Interviewer: The target is a bacteriocin immunity protein from Lactococcus sp. S-13: MKEEFSMGIFSPSAANFNVGETALLEQLINLILNPETTKDERAALTTAKKALEQKTSVAKVVNDLLNELMLAAVGLKMSPEMKSFYSKLYNNRSALKALETGAAGSTLLFSLFG

The starting antibody Fv, numbered sequentially along each chain, is: VH: EVQLVQSGGGLVKPGGSLRLSCAASGITFRVLRMSWVRQAPGKGLEWVSVIYKGGYTYYADSVKGRFTISRDNSKNTLYLQMNSLRAEDTAVYYCARRYYDSESDSNSYYWGQGTLVTVSS VL: DIQMTQSPSSLSASVGDRVTITCRASQSIGSYLNWYQQKPGKAPKLLIYAASRLQSGVPSRFSGSGSETEFTLTISSLHPDDFATYYCQQYNSGRLYTFGQGTKVEIK

In silico complex, binder last:
Amino acid sequence: MKEEFSMGIFSPSAANFNVGETALLEQLINLILNPETTKDERAALTTAKKALEQKTSVAKVVNDLLNELMLAAVGLKMSPEMKSFYSKLYNNRSALKALETGAAGSTLLFSLFG
Amino acid sequence: EVQLVQSGGGLVKPGGSLRLSCAASGITFRVLRMSWVRQAPGKGLEWVSVIYKGGYTYYADSVKGRFTISRDNSKNTLYLQMNSLRAEDTAVYYCARRYYDSESDSNSYYWGQGTLVTVSS
Amino acid sequence: DIQMTQSPSSLSASVGDRVTITCRASQSIGSYLNWYQQKPGKAPKLLIYAASRLQSGVPSRFSGSGSETEFTLTISSLHPDDFATYYCQQYNSGRLYTFGQGTKVEIK
């Protein structure tokens, strides 16, 4: 992820992550850089990171990511880090969907990953 | 090229206050997360405080209620306001930030040069 | 809170020696561990991230291994430039990342 200086006219969307989105982005980066993350898992994580950077809603990013990670894990065991990440998203998916645009959604993300 | 230049340290009596500054230069990008780290003489490194883009802050228990982290984006400057200083706050204070380059999948940390704070009668 | 414990606290070694430093986490941190080198009067320098990935520009004589709770930094053949203090640091959880207490590597 490349950090960008926001001046309103220059890449303002890349500069406007709330604290929950920031925590999720950091976790995505940590998993992408983890040597135990498989090639298929890394592809799914990279897609999710790019979507979030382009301001796709958290609910859609989480839903798509969970589906892609489930497909990537067929026949292979997830690392402990990946299992923990997957479980946090999966167990909270309905709450994240219900709260996605509000401060409560950001607070939930931060509590899970911050 | 990123540089973090620190200022604001010095000698202060217990109960006093200081404000540390950390100015970023050579960069046109905002950081997502910035931190203060301290190192007491002859001791190890300790994360003190963090500020996220969007203003959320978090503190080590040892400084909570006494220290305040803040940032001024127009000056590219991070601050640490230290109040009710104690002898155990004596340390070199560093600012630090993480940088991830998605094009190269590279990870790095930028550190300031350190600022000494001495709290002594 | 995740506590990080390094061993040994200090060691003496000669140029050319193999040096091994161990870091233990109080709970699993996966592979989310950094190793730093620090020389007197200088800021820490990142050597290794994600437990085993060598930072750009760091000599290949440095290597990291381990996962979960036990981690090792190895210097395969000690150079004069390697006399420093080394810190492990977790970034798995706790909004503040915690450091080990450090290992001082001294010339014998």
């Amino acid at each position: 992820m490349k950090e960008e200086f926001s001046m309103g006219i220059f890449s303002p969307s890349a500069a406007n992550f709330n604290v929950g989105e920031t925590a999720l982005l950091e976790q995505l980066i940590n998993l992408i850089l983890n040597p135990e993350t498989t090639k298929d898992e890394r592809a799914a994580l990279t897609t999710a990171k790019k979507a979030l950077e382009q301001k796709t809603s958290v609910a859609k990013v989480v839903n798509d990511l969970l589906n892609e990670l489930m497909l990537a894990a067929v026949g292979l065991k997830m690392s402990p880090e990946m299992k923990s990440f997957y479980s946090k998203l999966y167990n909270n998916r309905s709450a994240l969907k219900a709260l996605e645009t509000g401060a409560a959604g950001s607070t939930l993300l931060f509590s899970l990953f911050g | 090229e990123v540089q973090l230049v620190q200022s604001g340290g010095g000698l202060v009596k217990p109960g006093g206050s200081l404000r540390l500054s950390c100015a970023a230069s050579g960069i046109t990008f905002r950081v997502l997360r910035m931190s203060w780290v301290r190192q007491a003489p002859g001791k190890g490194l300790e994360w003190v405080s963090v500020i996220y883009k969007g203003g959320y802050t978090y503190y080590a228990d040892s400084v909570k209620g006494r220290f305040t982290i803040s940032r001024d984006n127009s000056k590219n400057t991070l601050y640490l306001q230290m109040n009710s200083l104690r002898a155990e706050d004596t340390a070199v204070y560093y600012c630090a930030r993480r940088y991830y380059d998605s094009e190269s999948d590279s990870n790095s940390y930028y550190w300031g040069q350190g600022t000494l704070v001495t709290v002594s009668s | 809170d995740i506590q990080m414990t390094q061993s040994p606290s200090s060691l003496s070694a000669s140029v050319g020696d193999r040096v091994t430093i161990t870091c233990r986490a109080s709970q699993s941190i996966g592979s989310y561990l950094n190793w730093y080198q620090q020389k007197p009067g200088k800021a820490p320098k990142l050597l290794i991230y994600a437990a085993s990935r060598l930072q750009s520009g760091v000599p290949s004589r440095f290597s990291g291994s381990g996962s979960e709770t036990e981690f090792t930094l190895t210097i395969s053949s000690l150079h004069p430039d390697d006399f420093a203090t080394y810190y492990c640091q977790q970034y798995n959880s706790g909004r503040l990342y915690t450091f080990g207490q450090g290992t001082k590597v001294e010339i014998k």

Where does it sit?

Designer: Heavy Y100 lies against target I29, L33 and K49, heavy Y52 covers target V19, T22 and F110, and the light chain reaches target N30, P35 and E81. Every structure and outcome here is predicted rather than measured.

Interviewer: The first round is heavy D101→H + light Y32→W. D101 grazes target M1, and Y32 rests on target N30 and E81. Does the target get a stronger partner?

Designer: No, a weaker one is predicted. The model cannot place it reliably, leaving the cause open.

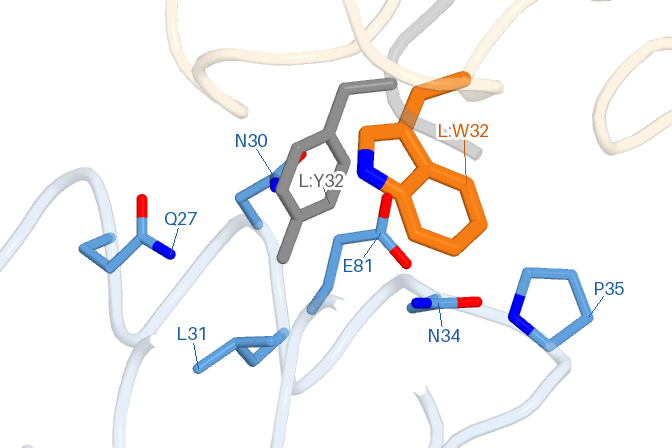
Light Y32→W near target N30 and E81, with the old side chain gray, the new orange and target residues blue. Each close-up shows one of several predicted models, with close polar atoms joined by dashes; a bond that most other predictions lack is treated as absent in the text.

Interviewer: Does heavy R30→Y + light G30→I + light R53→L improve binding? R30 contacts target F5, G30 skims target E81, and R53 meets target P35 and hydrogen-bonds to target L33's backbone.

Designer: No, predicted binding is worse, with an uncertain pose. Leucine cannot make that hydrogen bond, which may contribute.

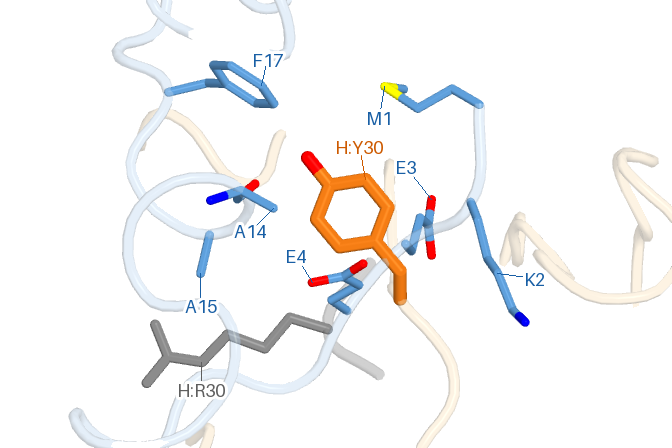
Heavy R30→Y, overlaid on the earlier pose, near target E3 and E4.

Interviewer: Is binding preserved with heavy K53→L + heavy S102→D + light G94→Y? K53 brushes target A15, F17 and T22, S102 contacts target M1, and G94 grazes target G114.

Designer: Preserved and improved in the prediction, so this becomes the baseline. The pose shifts. L53 meets target A14 and F17, and Y94 spreads over target T22, A23, E26, F110 and G114. D102 forms a salt bridge with target K49, despite nearby target E53, which pairs with heavy R30. Added packing and charge pairing probably share the credit.

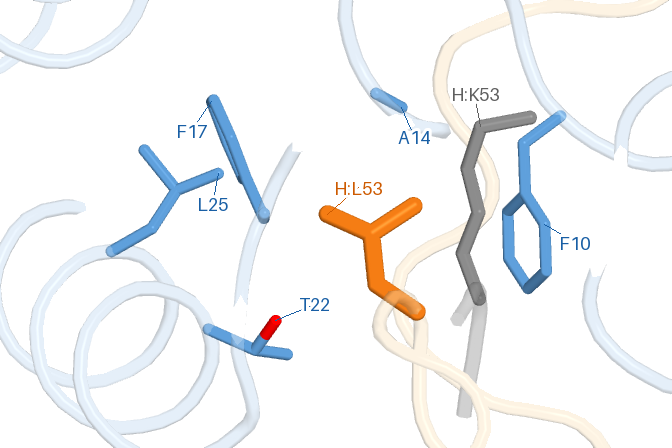
Heavy K53→L near target A14 and F17, with the old binder overlaid on the new pose.

Interviewer: Does heavy M34→E + light G30→F make a stronger partner? M34 touches target I9, while G30 only skims target E81.

Designer: Yes, a stronger one is predicted, and both changes stay. The pose shifts, E34 has no lasting contact, and light S31 loses a backbone hydrogen bond to target E81. F30 covers target P80, E81 and S84, plausibly supplying surface that glycine lacks.

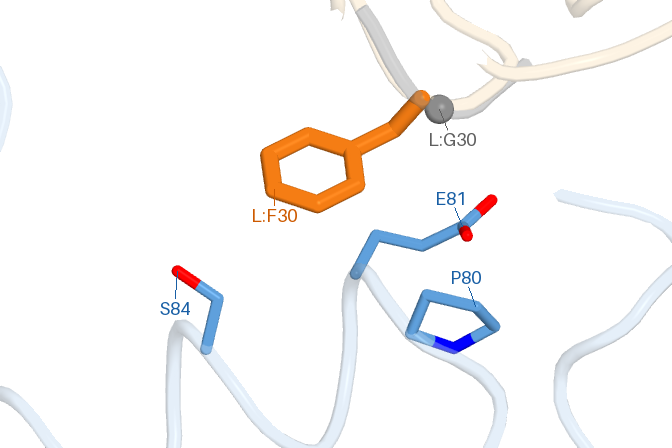
Light G30→F beside target P80, E81 and S84.

Interviewer: Does heavy L32→F + heavy R98→K + light Y91→V bind better? L32 contacts target I29, R98 bonds with target E26 and N30, and Y91 leans on target N30.

Designer: No, predicted binding falls sharply, and no dependable pose emerges. Lysine keeps the charge but may lack arginine's reach for bonding to both residues.

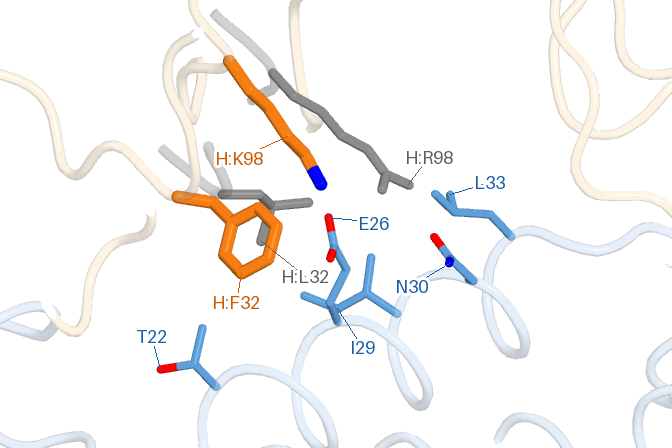
Heavy R98→K + heavy L32→F, overlaid on the earlier pose, near target E26, I29 and N30.

Interviewer: Does binding survive heavy L32→F + heavy G54→E + heavy Y100→F? L32 touches target I29, G54 skims target A14, F17 and T22, and Y100 contacts target I29, L33 and K49.

Designer: No, it is predicted to drop greatly. Yet F100 keeps those contacts, F32 adds target L25, and E54 grazes target F17. The contacts don't explain the loss.

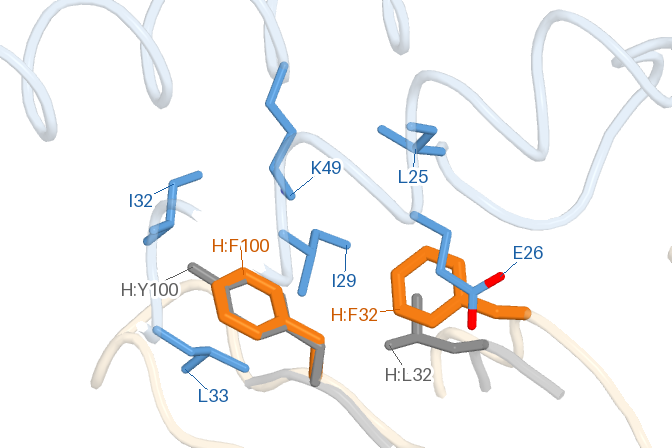
Heavy Y100→F + heavy L32→F near target L25, I29 and L33.

Interviewer: Is heavy L32→E + heavy L53→P a stronger partner? Those leucines meet target I29 and target A14 and F17, respectively.

Designer: No, a far weaker one in the model. E32 loses steady contact, P53 only brushes the surface, and hydrogen bonds from heavy R98 to target N30 and light Y97 to target E26 disappear. A carboxylate probably suits the hydrophobic patch poorly.

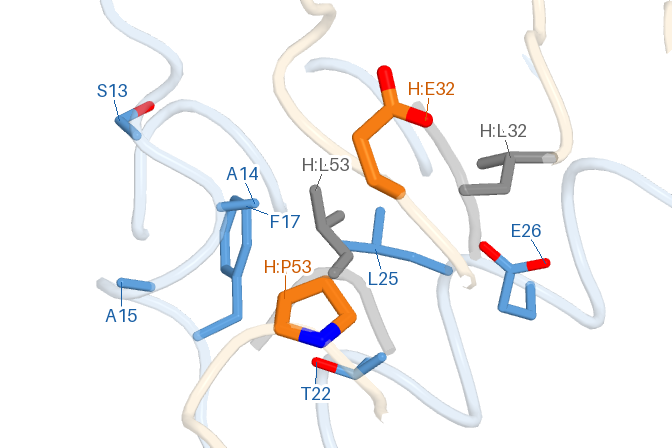
Heavy L53→P + heavy L32→E near target A14, F17 and L25.

Interviewer: Does heavy Y56→I + heavy Y100→L + light A50→L raise binding? Y56 contacts target V19, Y100 has target I29, L33 and K49, and A50 skims target L33 through P35.

Designer: No, computed binding is much worse. In a shifted pose, I56 keeps its contact and L50 meets target N34 and P35. But L100 trades target L33 for L25, and heavy L32 leaves target I29. That rearranged hydrophobic packing may be the cost.

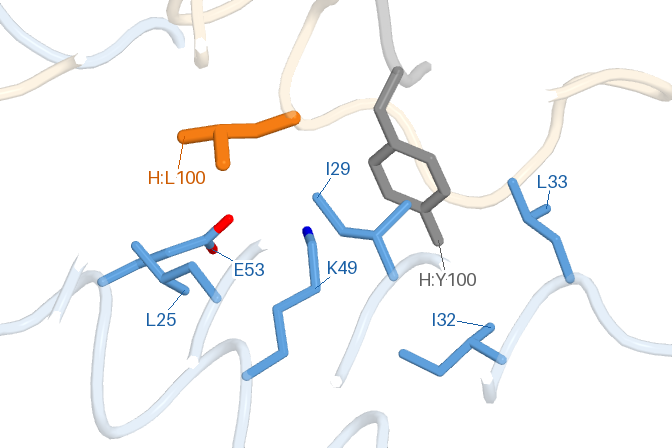
Heavy Y100→L near target L25, I29, L33 and K49.

Interviewer: Is binding preserved with heavy Y52→S + heavy Y100→L + light F30→R? Y52 now grazes target T22, Y100 sits as before, and F30 covers target P80, E81 and S84.

Designer: No, the predicted reduction is large, with no trustworthy placement. Removing three aromatic rings may sacrifice too much packing.

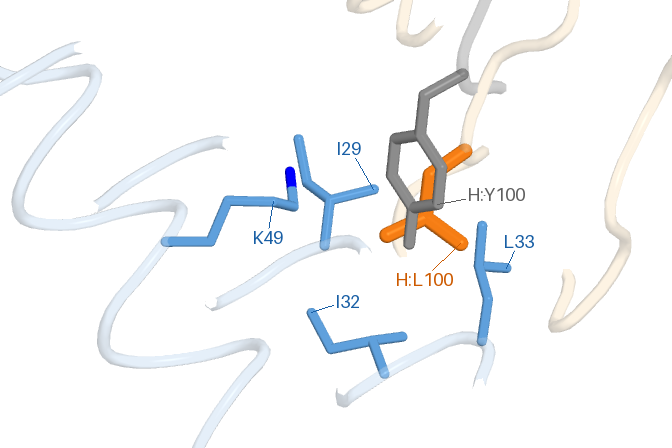
Heavy Y100→L near target I29, L33 and K49.

Interviewer: Does light F30→L + light Y91→H give a stronger partner? F30 holds that same patch, and Y91 contacts target N30.

Designer: No, a weaker one is expected. The pose shifts, L30 retains only target E81, and H91 scarcely reaches target N30. The smaller side chains seem to cover too little.

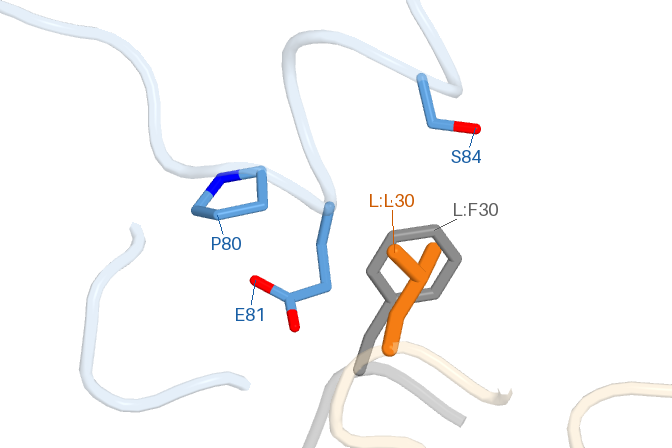
Light F30→L beside target P80, E81 and S84.

Interviewer: Does heavy R33→N + heavy Y100→K + light Y91→N bind better? R33 forms a salt bridge with target E26, while the tyrosines meet the target's I29 patch and N30, respectively.

Designer: No, far worse by prediction. The antibody sits differently, with N33 grazing target L71, N91 grazing target N67, and K100 lacking steady contact. Lysine likely fits the hydrophobic patch badly, though it isn't changed alone.

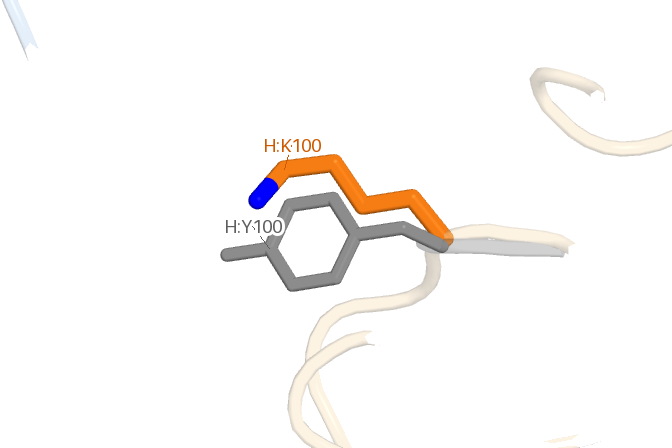
Heavy Y100→K, with the old binder overlaid on the new pose and no target residue near enough to draw.

Interviewer: Does binding hold with heavy G54→A + light Y97→N? G54 skims target A14, F17 and T22, and Y97 hydrogen-bonds to target E26.

Designer: No, modelled binding declines. A54 makes only glancing contacts, and N97 loses the bond, probably because it is too short.

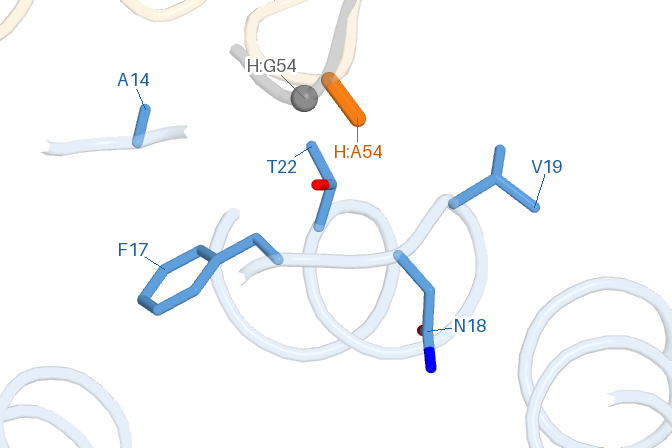
Heavy G54→A near target F17, V19 and T22.

Interviewer: Is heavy R98→V + heavy S106→N a stronger partner? R98 has a salt bridge with target E26 and a hydrogen bond to target N30, while S106 brushes target L33.

Designer: No, a much weaker one is predicted, and its pose is unresolved. Valine's side chain can make neither bond, making it the likelier cause.

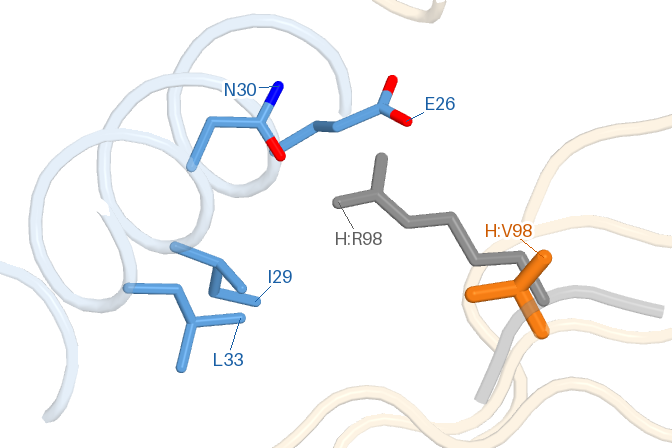
Heavy R98→V near target E26 and N30.

Interviewer: Does heavy R33→T + heavy G54→S improve binding? R33 pairs with target E26, and G54 lightly touches target A14, F17 and T22.

Designer: Yes, predicted binding goes up, making this the baseline. T33 has no steady contact, and the shifted pose also breaks heavy R98's salt bridge with target E26. However, S54 and heavy L53 settle against target T22, light Y32 hydrogen-bonds to target E81, and light E68 meets target P80. That fit apparently outweighs the lost bridges.

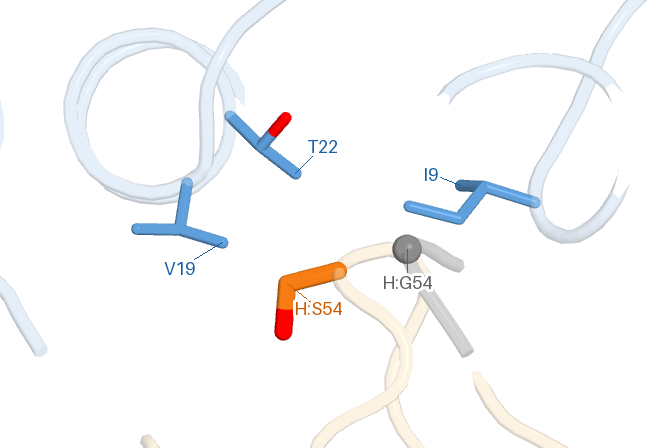
Heavy G54→S near target V19 and T22, with the old binder overlaid on the new pose.

Interviewer: Is binding preserved with heavy R30→L + heavy Y56→S + heavy N107→E? R30 pairs with target E53 near target K49, Y56 covers target V19 and F110, and N107 contacts target L33.

Designer: No, it is predicted to fall. L30 meets target P12 but gives up the salt bridge, while S56 and E107 just skim target F110 and L33. Any of these losses could matter.

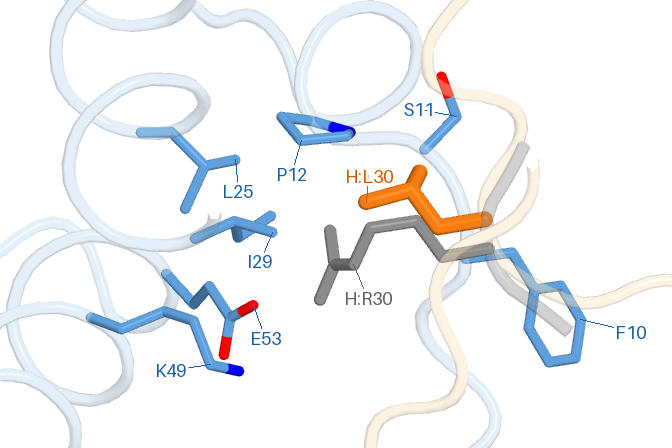
Heavy R30→L near target P12, K49 and E53.

Interviewer: Does heavy S54→M + light F30→L make a stronger partner? S54 rests on target T22, and F30 on target P80 and E81.

Designer: No, a far weaker one is predicted, without a reliable pose. Methionine may crowd its site, and leucine may cover less than the ring.

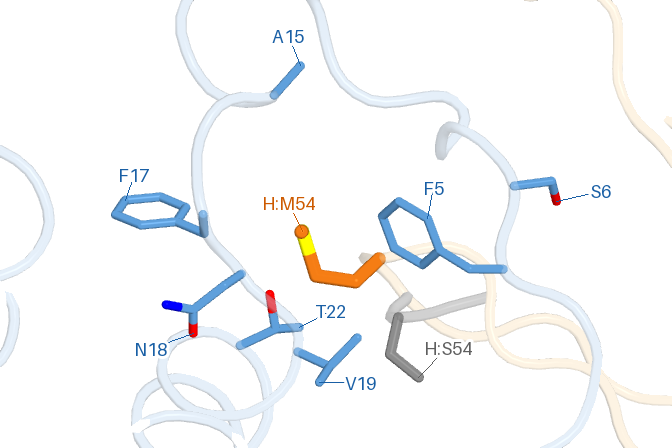
Heavy S54→M near target F17, V19 and T22.

Interviewer: Which design comes out best?

Designer: The one carrying heavy R33→T + M34→E + K53→L + G54→S + S102→D and light G30→F + G94→Y. It has a confident modelled interface and is predicted to bind far better than the start: VH: EVQLVQSGGGLVKPGGSLRLSCAASGITFRVLTESWVRQAPGKGLEWVSVIYLSGYTYYADSVKGRFTISRDNSKNTLYLQMNSLRAEDTAVYYCARRYYDDESDSNSYYWGQGTLVTVSS VL: DIQMTQSPSSLSASVGDRVTITCRASQSIFSYLNWYQQKPGKAPKLLIYAASRLQSGVPSRFSGSGSETEFTLTISSLHPDDFATYYCQQYNSYRLYTFGQGTKVEIK

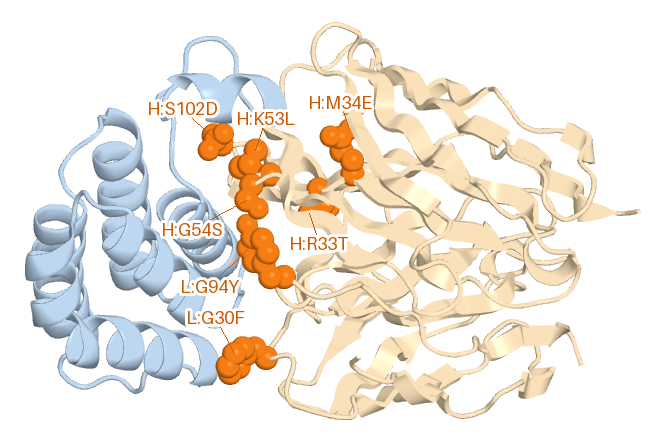
The final complex, with the target pale blue, the binder pale orange and changed side chains as orange spheres.

Interviewer: So what does this target want?

Designer: The predictions favor heavy L32 and Y100 on the hydrophobic patch at target I29 and L33, with heavy R98 hydrogen-bonding to target N30. They favor aromatic rings around that core: light F30 at target P80 and E81, light Y94 at target A23, E26 and F110, and heavy Y56 at target V19 and F110. Target T22 suits heavy L53 and a small heavy S54, while target K49 and E53 pair with heavy D102 and R30. Salt bridges to target E26 appear dispensable.

They disfavor charges at heavy 32 or 100, long side chains at heavy 54, replacing heavy R98, and shrinking light F30 or Y91. Every round combines changes, so each single-position preference remains an inference.